Q: The target is a rhodanese domain-containing protein from Bacteroidota.

Target sequence: METKMLISRKGVAYQVEGIAVPEVLDLLREPVNFFDVREPKDYSLAAVDHPSLQNIPILTLLEKLESFDRNQKYLIVDMDGTLAWKAANMLLYNDFRDVHFIAGGMIQWKNSGQPIKGRLADLLSDCHDGSSCGGCSCGCND

Starting minibinder: GKREITESVLRFQMAKMRKEGFSEGEVEEMRRAVVAYAESGIRLPVSEKVEQSVADSIFIFDLLAN

Predicted complex (target, then binder):
Amino acid sequence: METKMLISRKGVAYQVEGIAVPEVLDLLREPVNFFDVREPKDYSLAAVDHPSLQNIPILTLLEKLESFDRNQKYLIVDMDGTLAWKAANMLLYNDFRDVHFIAGGMIQWKNSGQPIKGRLADLLSDCHDGSSCGGCSCGCND
Amino acid sequence: GKREITESVLRFQMAKMRKEGFSEGEVEEMRRAVVAYAESGIRLPVSEKVEQSVADSIFIFDLLAN
Repeated sequence: METKMLISRKGVAYQVEGIAVPEVLDLLREPVNFFDVREPKDYSLAAVDHPSLQNIPILTLLEKLESFDRNQKYLIVDMDGTLAWKAANMLLYNDFRDVHFIAGGMIQWKNSGQPIKGRLADLLSDCHDGSSCGGCSCGCND
Repeated sequence: GKREITESVLRFQMAKMRKEGFSEGEVEEMRRAVVAYAESGIRLPVSEKVEQSVADSIFIFDLLAN
């Protein structure tokens, strides 16, 4: 396993670390800025169902970066972890000190049995509950 | 796309430089260098005062664009 340390704007070494859902749940027991960094149209279709979650698109996050407190905790999520990794890296590069992202994104959150919300949440729940999916084309099983 | 990324990177970095007391000439020097990199991959020579601002902007651009 290759461990590569990156260097922030102020010369501080950091690593961009995704955390698994059990650790996410532990983190969410405390105050945290919980950002979904996708565009609103994707966010509204399906997202983590948690009261702390805010939708802050990644370019909006960049443009408003100076308005956030660098000493607070940040947890970043997207669909599958790829955009969240970029957002976390961007924050750490700019000397935010306590930043994590959900490894595997909302997909891993859902696959771990955690709740989702949004326009597609009921459809996914119907297929997940094991009821008849006759005529359903959503791929109800794994 | 890359154009929106460039615009956001520049908006962020130009505002940051102005708060840190850089002159408008220095801000424009950074802007031109970042645009040249984003459009063509060209690394323009820049004055010592703006070198870090350009490097920071290129890092963020590459992160978001790739």

A: Every structure described here, and every gain, loss or neutral effect, is a computational estimate rather than a measurement.

Q: With the starting design as the reference, binder Ile60 in helix 3 packs against target Leu62 and Tyr93. Can Ile60Leu be regarded as beneficial?

A: No, it is predicted to be very detrimental. Leucine only grazes those two residues, along with target Arg9, Met90 and Asn94. The isomers are similarly hydrophobic, so the fit probably depends on where the side chain branches.

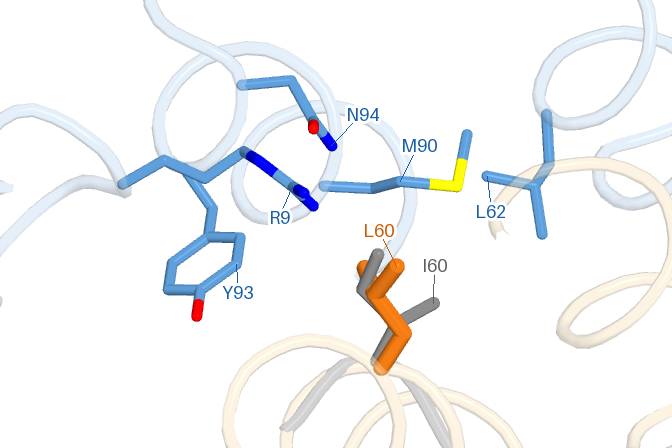
Ile60Leu near target Leu62 and Tyr93, with the old side chain gray, the new one orange and target residues blue. Here and below, any dashes link polar atoms that lie close in one sampled model; the discussion ignores those that don't recur across predictions.

Q: Binder Leu44, in a loop, and Glu51, in helix 3, make no steady target contact. Is Leu44Pro+Glu51Arg likely to harm binding?

A: Yes, likely very harmful. No reliable binding pose emerges. Proline restricts the backbone and arginine reverses a charge, so either might disturb the binder's fold.

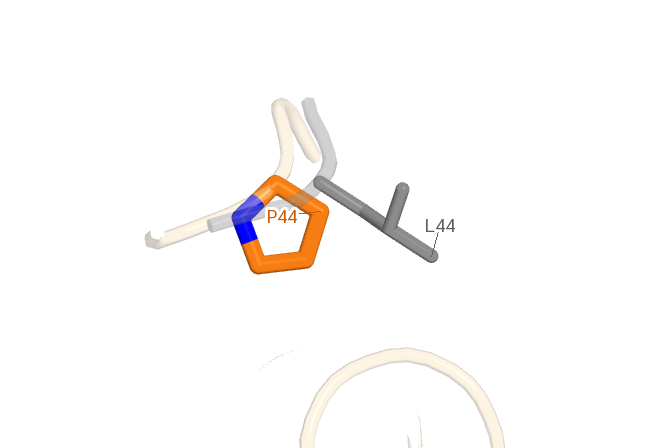
Leu44Pro overlaid on the reference pose, with no target residue close enough to draw.

Q: Binder Gln13 in helix 1 hydrogen-bonds to target Arg9, and Phe59 in helix 3 rests against target Tyr93. How would you describe the impact of Gln13Leu+Phe59Tyr?

A: Strongly negative, most likely. The binder's placement becomes uncertain. Leucine's side chain cannot hydrogen-bond, and tyrosine adds a hydroxyl to a packing contact; either could be responsible.

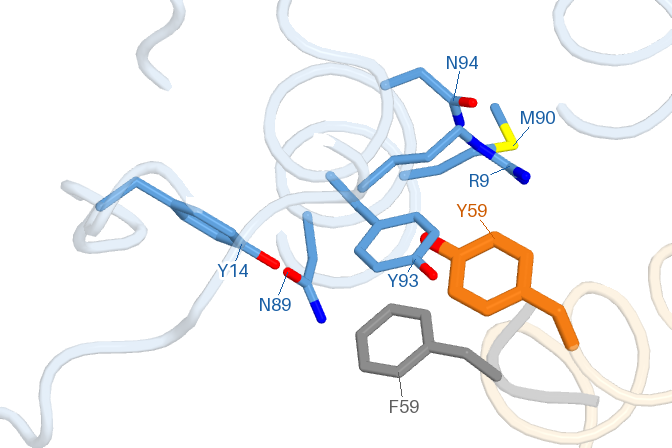
Phe59Tyr with target Arg9, Tyr14 and Tyr93.

Q: Binder Phe12 in helix 1 lies against target Leu62, Leu65 and Glu66, while Leu64 in helix 3 meets target Ile58 and Met90. Would Phe12Tyr+Leu64Lys beat the reference?

A: Probably not; it would fall far short, with no convincing docked arrangement. Both mutations bring polar groups to largely hydrophobic surfaces, where shedding water is presumably costly.

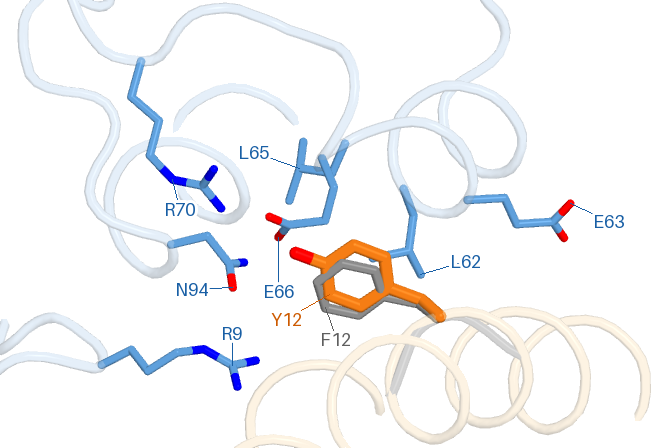
Phe12Tyr overlaid on the reference pose, near target Leu62, Leu65 and Glu66.

Q: Binder Leu63 in helix 3 touches target Trp85, Lys86, Asn89 and Met90. Would switching to Leu63Ile improve our hit?

A: No, a predicted setback. Isoleucine keeps target Lys86 and Asn89 but loses Trp85 and Met90, although binder Leu64 gains a backbone hydrogen bond to Lys86. Branching nearer the backbone seems to cover this patch less well.

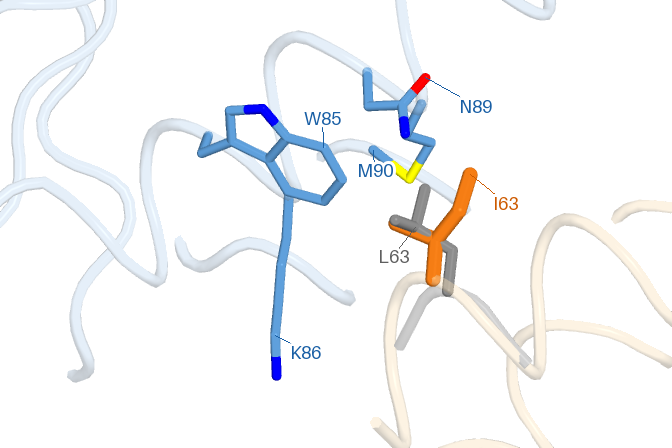
Leu63Ile with target Trp85, Lys86, Asn89 and Met90.

Q: Back to binder Gln13 and its hydrogen bond with target Arg9: can Gln13Trp be regarded as beneficial?

A: No, it is computed to be highly detrimental. Tryptophan leans on Arg9 without the hydrogen bond, and binder Ile60 picks up target Met90. Extra packing apparently cannot replace that polar partner.

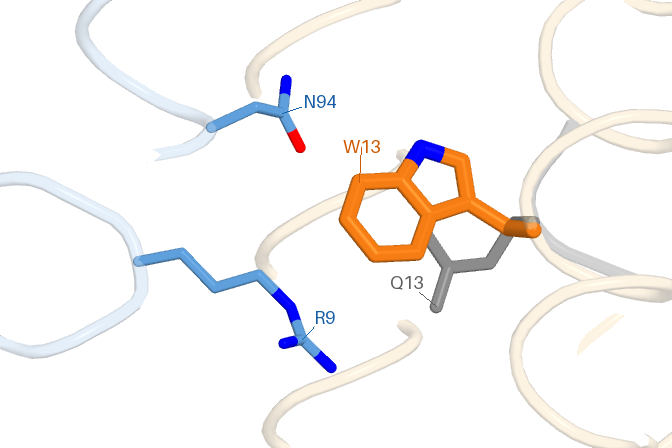
Gln13Trp beside target Arg9 and Asn94.

Q: Binder Lys16 in helix 1 forms a salt bridge with target Glu66, touches target Arg9, and sits near the positive charges of both Arg9 and Arg70. Leu64 contacts target Ile58 and Met90. Is Lys16Arg+Leu64Met likely to be harmful?

A: Yes, likely harmful. Arginine trades the salt bridge for a hydrogen bond to target Asn94, still near both positive charges, while methionine keeps leucine's partners. Binder Glu20 gains a salt bridge to target Arg9, but binder Gln13 loses its bond there and Ile60 leaves target Tyr93. These losses may outweigh the gains, though neither mutation can be singled out.

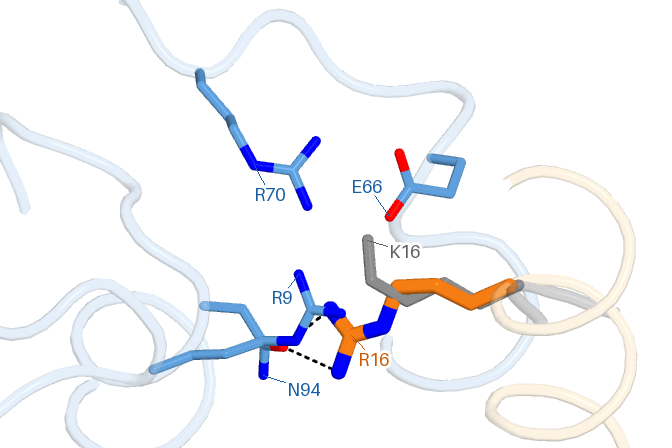
Lys16Arg among target Arg9, Glu66, Arg70 and Asn94.

Q: Binder Asp56 in helix 3 packs against target Arg9 and Tyr93, with a salt bridge to the first and a hydrogen bond to the second. What is the impact of Asp56Met+Leu64Phe, which also changes the residue facing target Ile58 and Met90?

A: Very negative, most likely. Met56 retains only packing on target Tyr93, and binder Gln13 and Lys16 lose hold of target Arg9. Phe64 additionally reaches target Leu59, Leu62 and Lys86, but that apparently cannot offset the dismantled polar network.

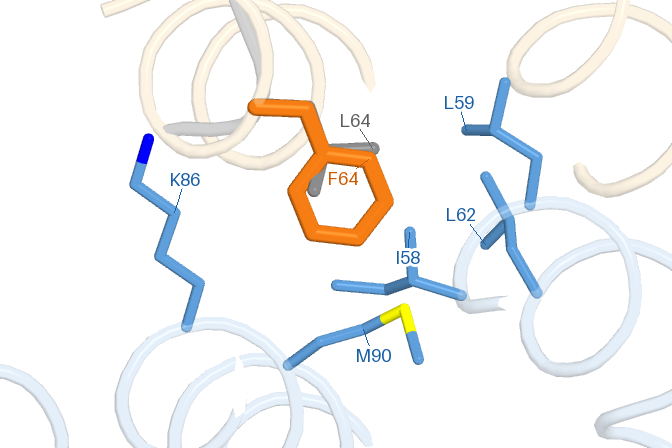
Leu64Phe with target Ile58, Leu59, Leu62, Lys86 and Met90.

Q: Binder Ser8 in helix 1 touches target Leu59 and hydrogen-bonds to target Glu63; Leu63 covers the patch around target Trp85 and Met90. If Ser8Leu+Leu63Ala were built, would it beat the reference?

A: Probably not; it would fall well short. The model finds no dependable pose. Losing serine's hydroxyl, crowding its site or removing most of Leu63's side chain could each contribute.

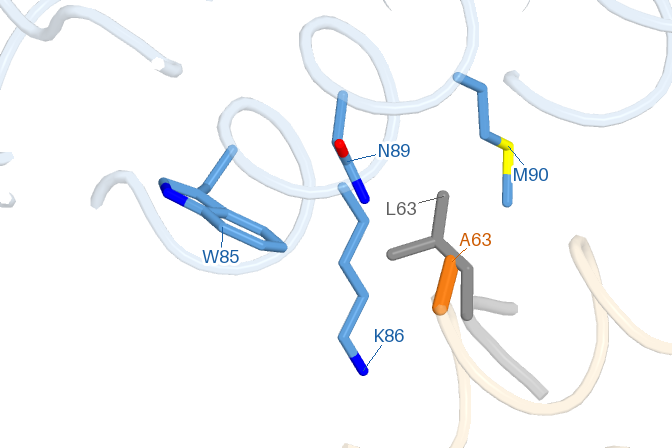
Leu63Ala facing target Trp85, Lys86, Asn89 and Met90.

Q: Neither binder Lys19 in helix 1 nor Phe61 in helix 3 consistently touches the target. Would adopting Lys19Arg+Phe61Tyr improve our hit?

A: Yes, a predicted improvement, and it becomes the reference. Arg19 reaches target Glu66, while Tyr61 makes no steady contact. Binder Phe12 and Lys16 give up Glu66, and Lys16 no longer sits near target Arg70. Arginine's reach and reduced repulsion may help, though Tyr61 could contribute indirectly.

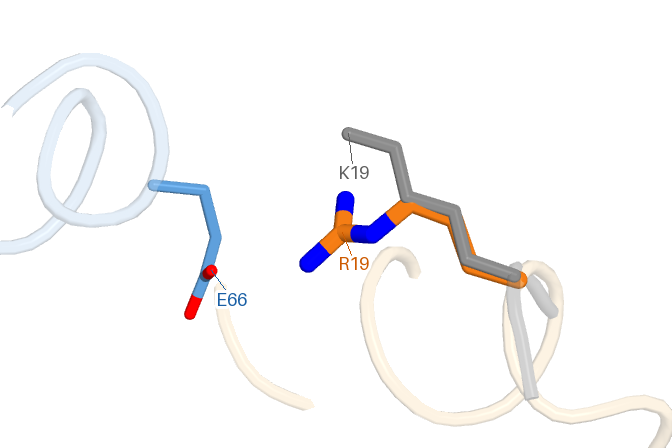
Lys19Arg beside target Glu66.

Q: Binder Glu4 in helix 1 just brushes target Leu59, and Arg19 now rests on target Glu66. Can Glu4Ala+Arg19Lys be regarded as beneficial?

A: No, it is predicted to be detrimental. Ala4 still brushes Leu59, and Lys19 hardly reaches Glu66. Binder Phe12 and Lys16 return to Glu66, putting Lys16 near target Arg70 again. This reversal supports a role for Arg19, though Glu4Ala may share the blame.

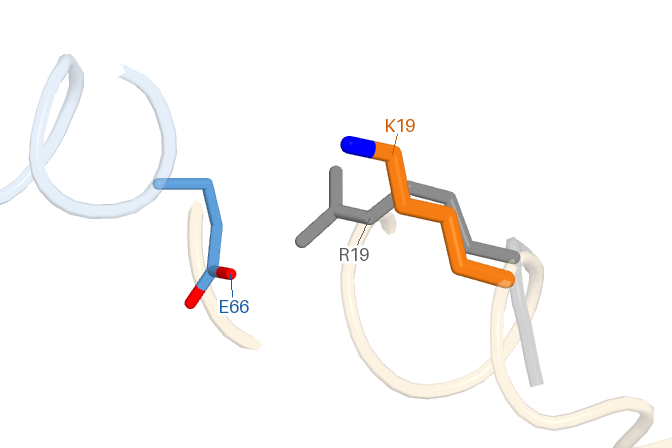
Arg19Lys beside target Glu66.

Q: Binder Phe59 packs with target Tyr93, and Leu64 with target Ile58 and Met90. Is Phe59Met+Leu64Phe likely to hurt binding?

A: Yes, likely severely. No well-defined complex is predicted. Removing the ring next to Tyr93 and adding bulk at position 64 could each spoil the seating of helix 3.

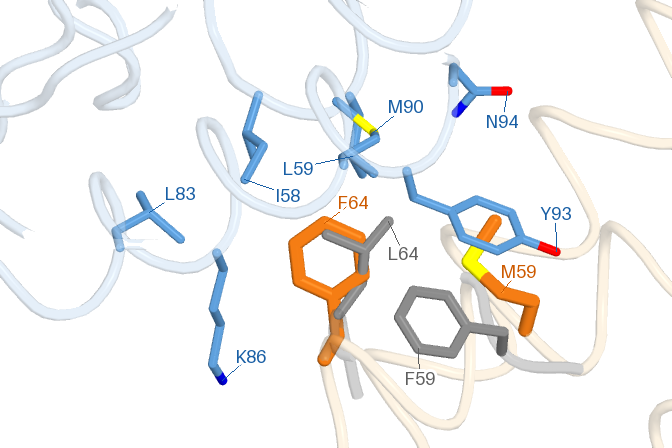
Leu64Phe and Phe59Met with target Ile58, Met90 and Tyr93.

Q: Binder Arg43 in the loop and Asp62 in helix 3 have no stable target partners. How would you describe the impact of Arg43Asn+Asp62Asn?

A: Negative, most likely. Neither asparagine engages the target, so the contacts leave this unexplained.

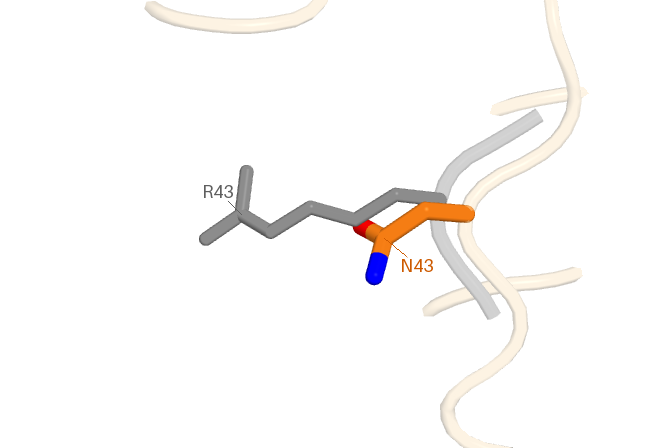
Arg43Asn, with no target residue close enough to draw.

Q: Binder Glu4 only skims target Leu59. Would a Glu4Pro variant beat the reference?

A: Probably not; it would trail far behind. Proline skims Leu59 too, so contacts reveal little. Its rigid backbone might alter the start of helix 1, or the lost charge might matter.

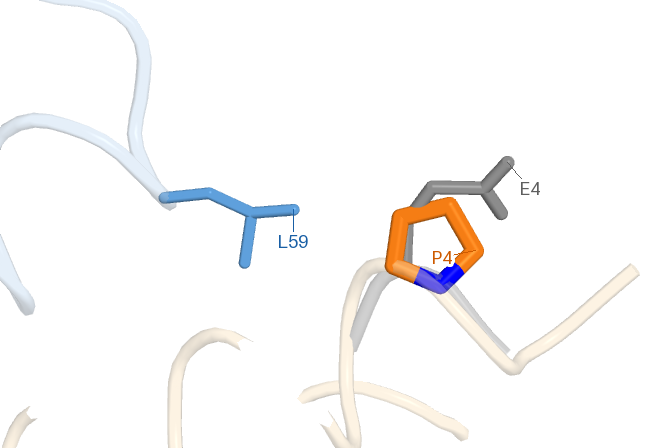
Glu4Pro near target Leu59.

Q: Binder Leu44 sits in the loop without a lasting target contact. Would swapping in Leu44Arg improve our hit?

A: Yes, an improvement is expected, and this is the new reference. Arg44 has no steady target contact either, so the cause is unclear. A charged side chain may simply suit this loop better.

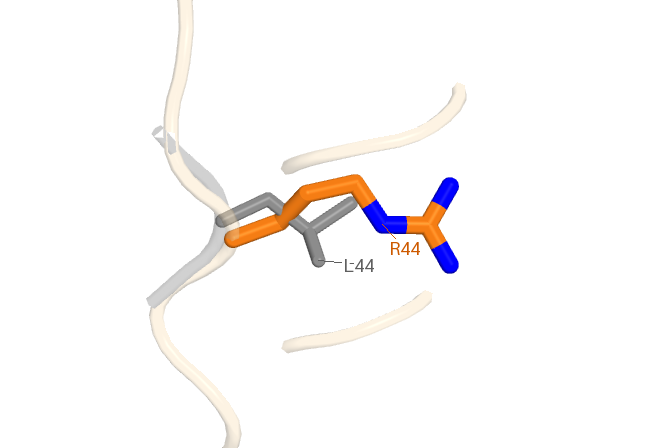
Leu44Arg, with no target residue close enough to draw.

Q: Binder Asp56 links target Arg9 and Tyr93. Can Asp56Tyr be regarded as beneficial?

A: No, it is modelled as strongly detrimental. Tyrosine packs against target Tyr93 and Asn94 and hydrogen-bonds to Asn94, while binder Ile60 gains target Met90. But both of aspartate's polar bonds vanish, and binder Gln13 and Lys16 lose target Arg9. As with methionine, this suggests the carboxylate holds Arg9 in place.

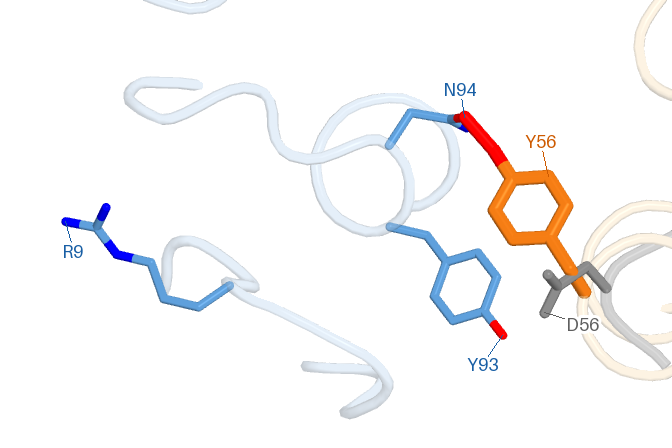
Asp56Tyr with target Arg9, Tyr93 and Asn94.

Q: Binder Asp56 and Phe59 both touch target Tyr93, and Asp56 also pairs with target Arg9. Is Asp56Glu+Phe59Leu likely to be harmful?

A: Yes, likely very harmful, leaving no trustworthy pose. The longer acid and the missing aromatic ring may each weaken the grip on Tyr93.

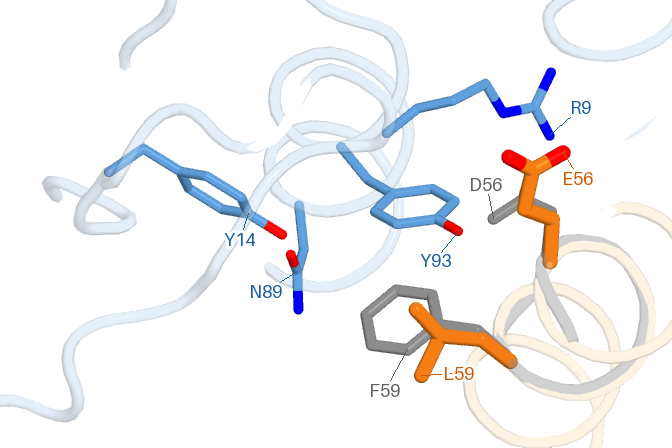
Asp56Glu and Phe59Leu with target Arg9, Tyr14, Asn89 and Tyr93.

Q: What impact would Glu4Asp+Asp56Glu have, given binder Glu4's faint touch on target Leu59 and Asp56's bonds to target Arg9 and Tyr93?

A: Sharply negative, most likely. Asp4 still grazes Leu59. Glu56 keeps the Arg9 salt bridge but loses Tyr93 entirely, suggesting that length matters as well as charge, although Glu4Asp may also cost something.

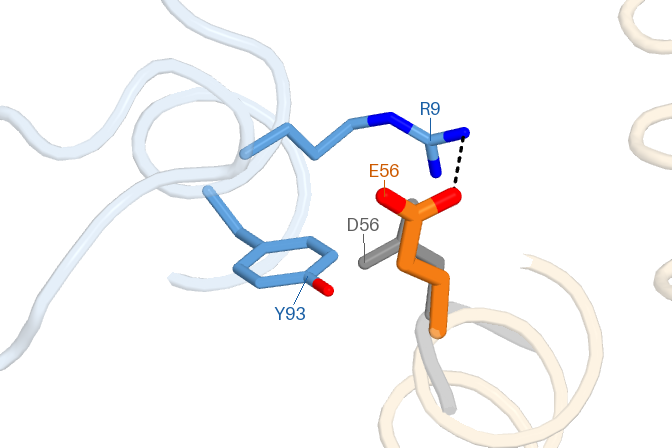
Asp56Glu with target Arg9 and Tyr93.

Q: Which design comes out best?

A: The one carrying Lys19Arg+Leu44Arg+Phe61Tyr, predicted to bind far better than the start. In its confidently modelled interface, binder Arg19 forms a salt bridge with target Glu66.

Final sequence: GKREITESVLRFQMAKMRREGFSEGEVEEMRRAVVAYAESGIRRPVSEKVEQSVADSIFIYDLLAN

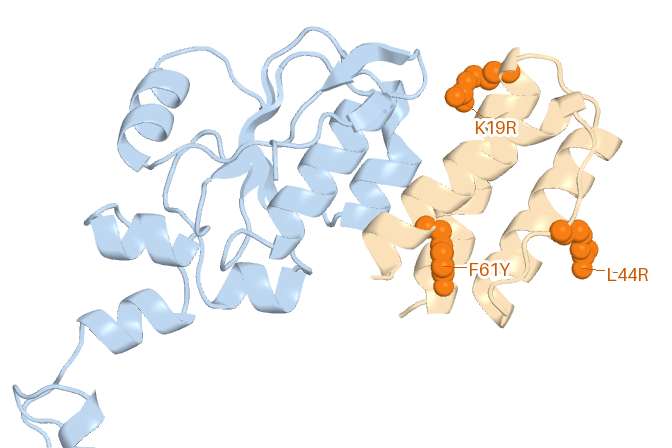
The final complex, with the target pale blue, the binder pale orange and side chains that differ from the start as orange spheres.

Q: What does this target want from a binder?

A: On binder helix 3, the predictions favor a short acid, Asp56, joining target Arg9 and Tyr93, surrounded by closely fitted hydrophobic residues: Phe59 on target Tyr93, Ile60 on Leu62 and Tyr93, Leu63 on the Trp85 and Met90 patch, and Leu64 on Ile58 and Met90.

On helix 1, they favor hydrophobic Ile5 against target Leu59 and Phe12 against Leu62 and Leu65. Polar partners complete the interface: Ser8 and Arg11 for target Glu63, Gln13 for Arg9, and Arg19 for Glu66. Evidence for several of these rests only on modelled contacts or paired mutations.

The predictions disfavor trading the polar bonds to target Arg9 for bulk, swapping leucine and isoleucine at binder positions 60 and 63, and proline at position 4. Positions away from the interface also deserve care, since loop Arg44 is favored without any steady target contact.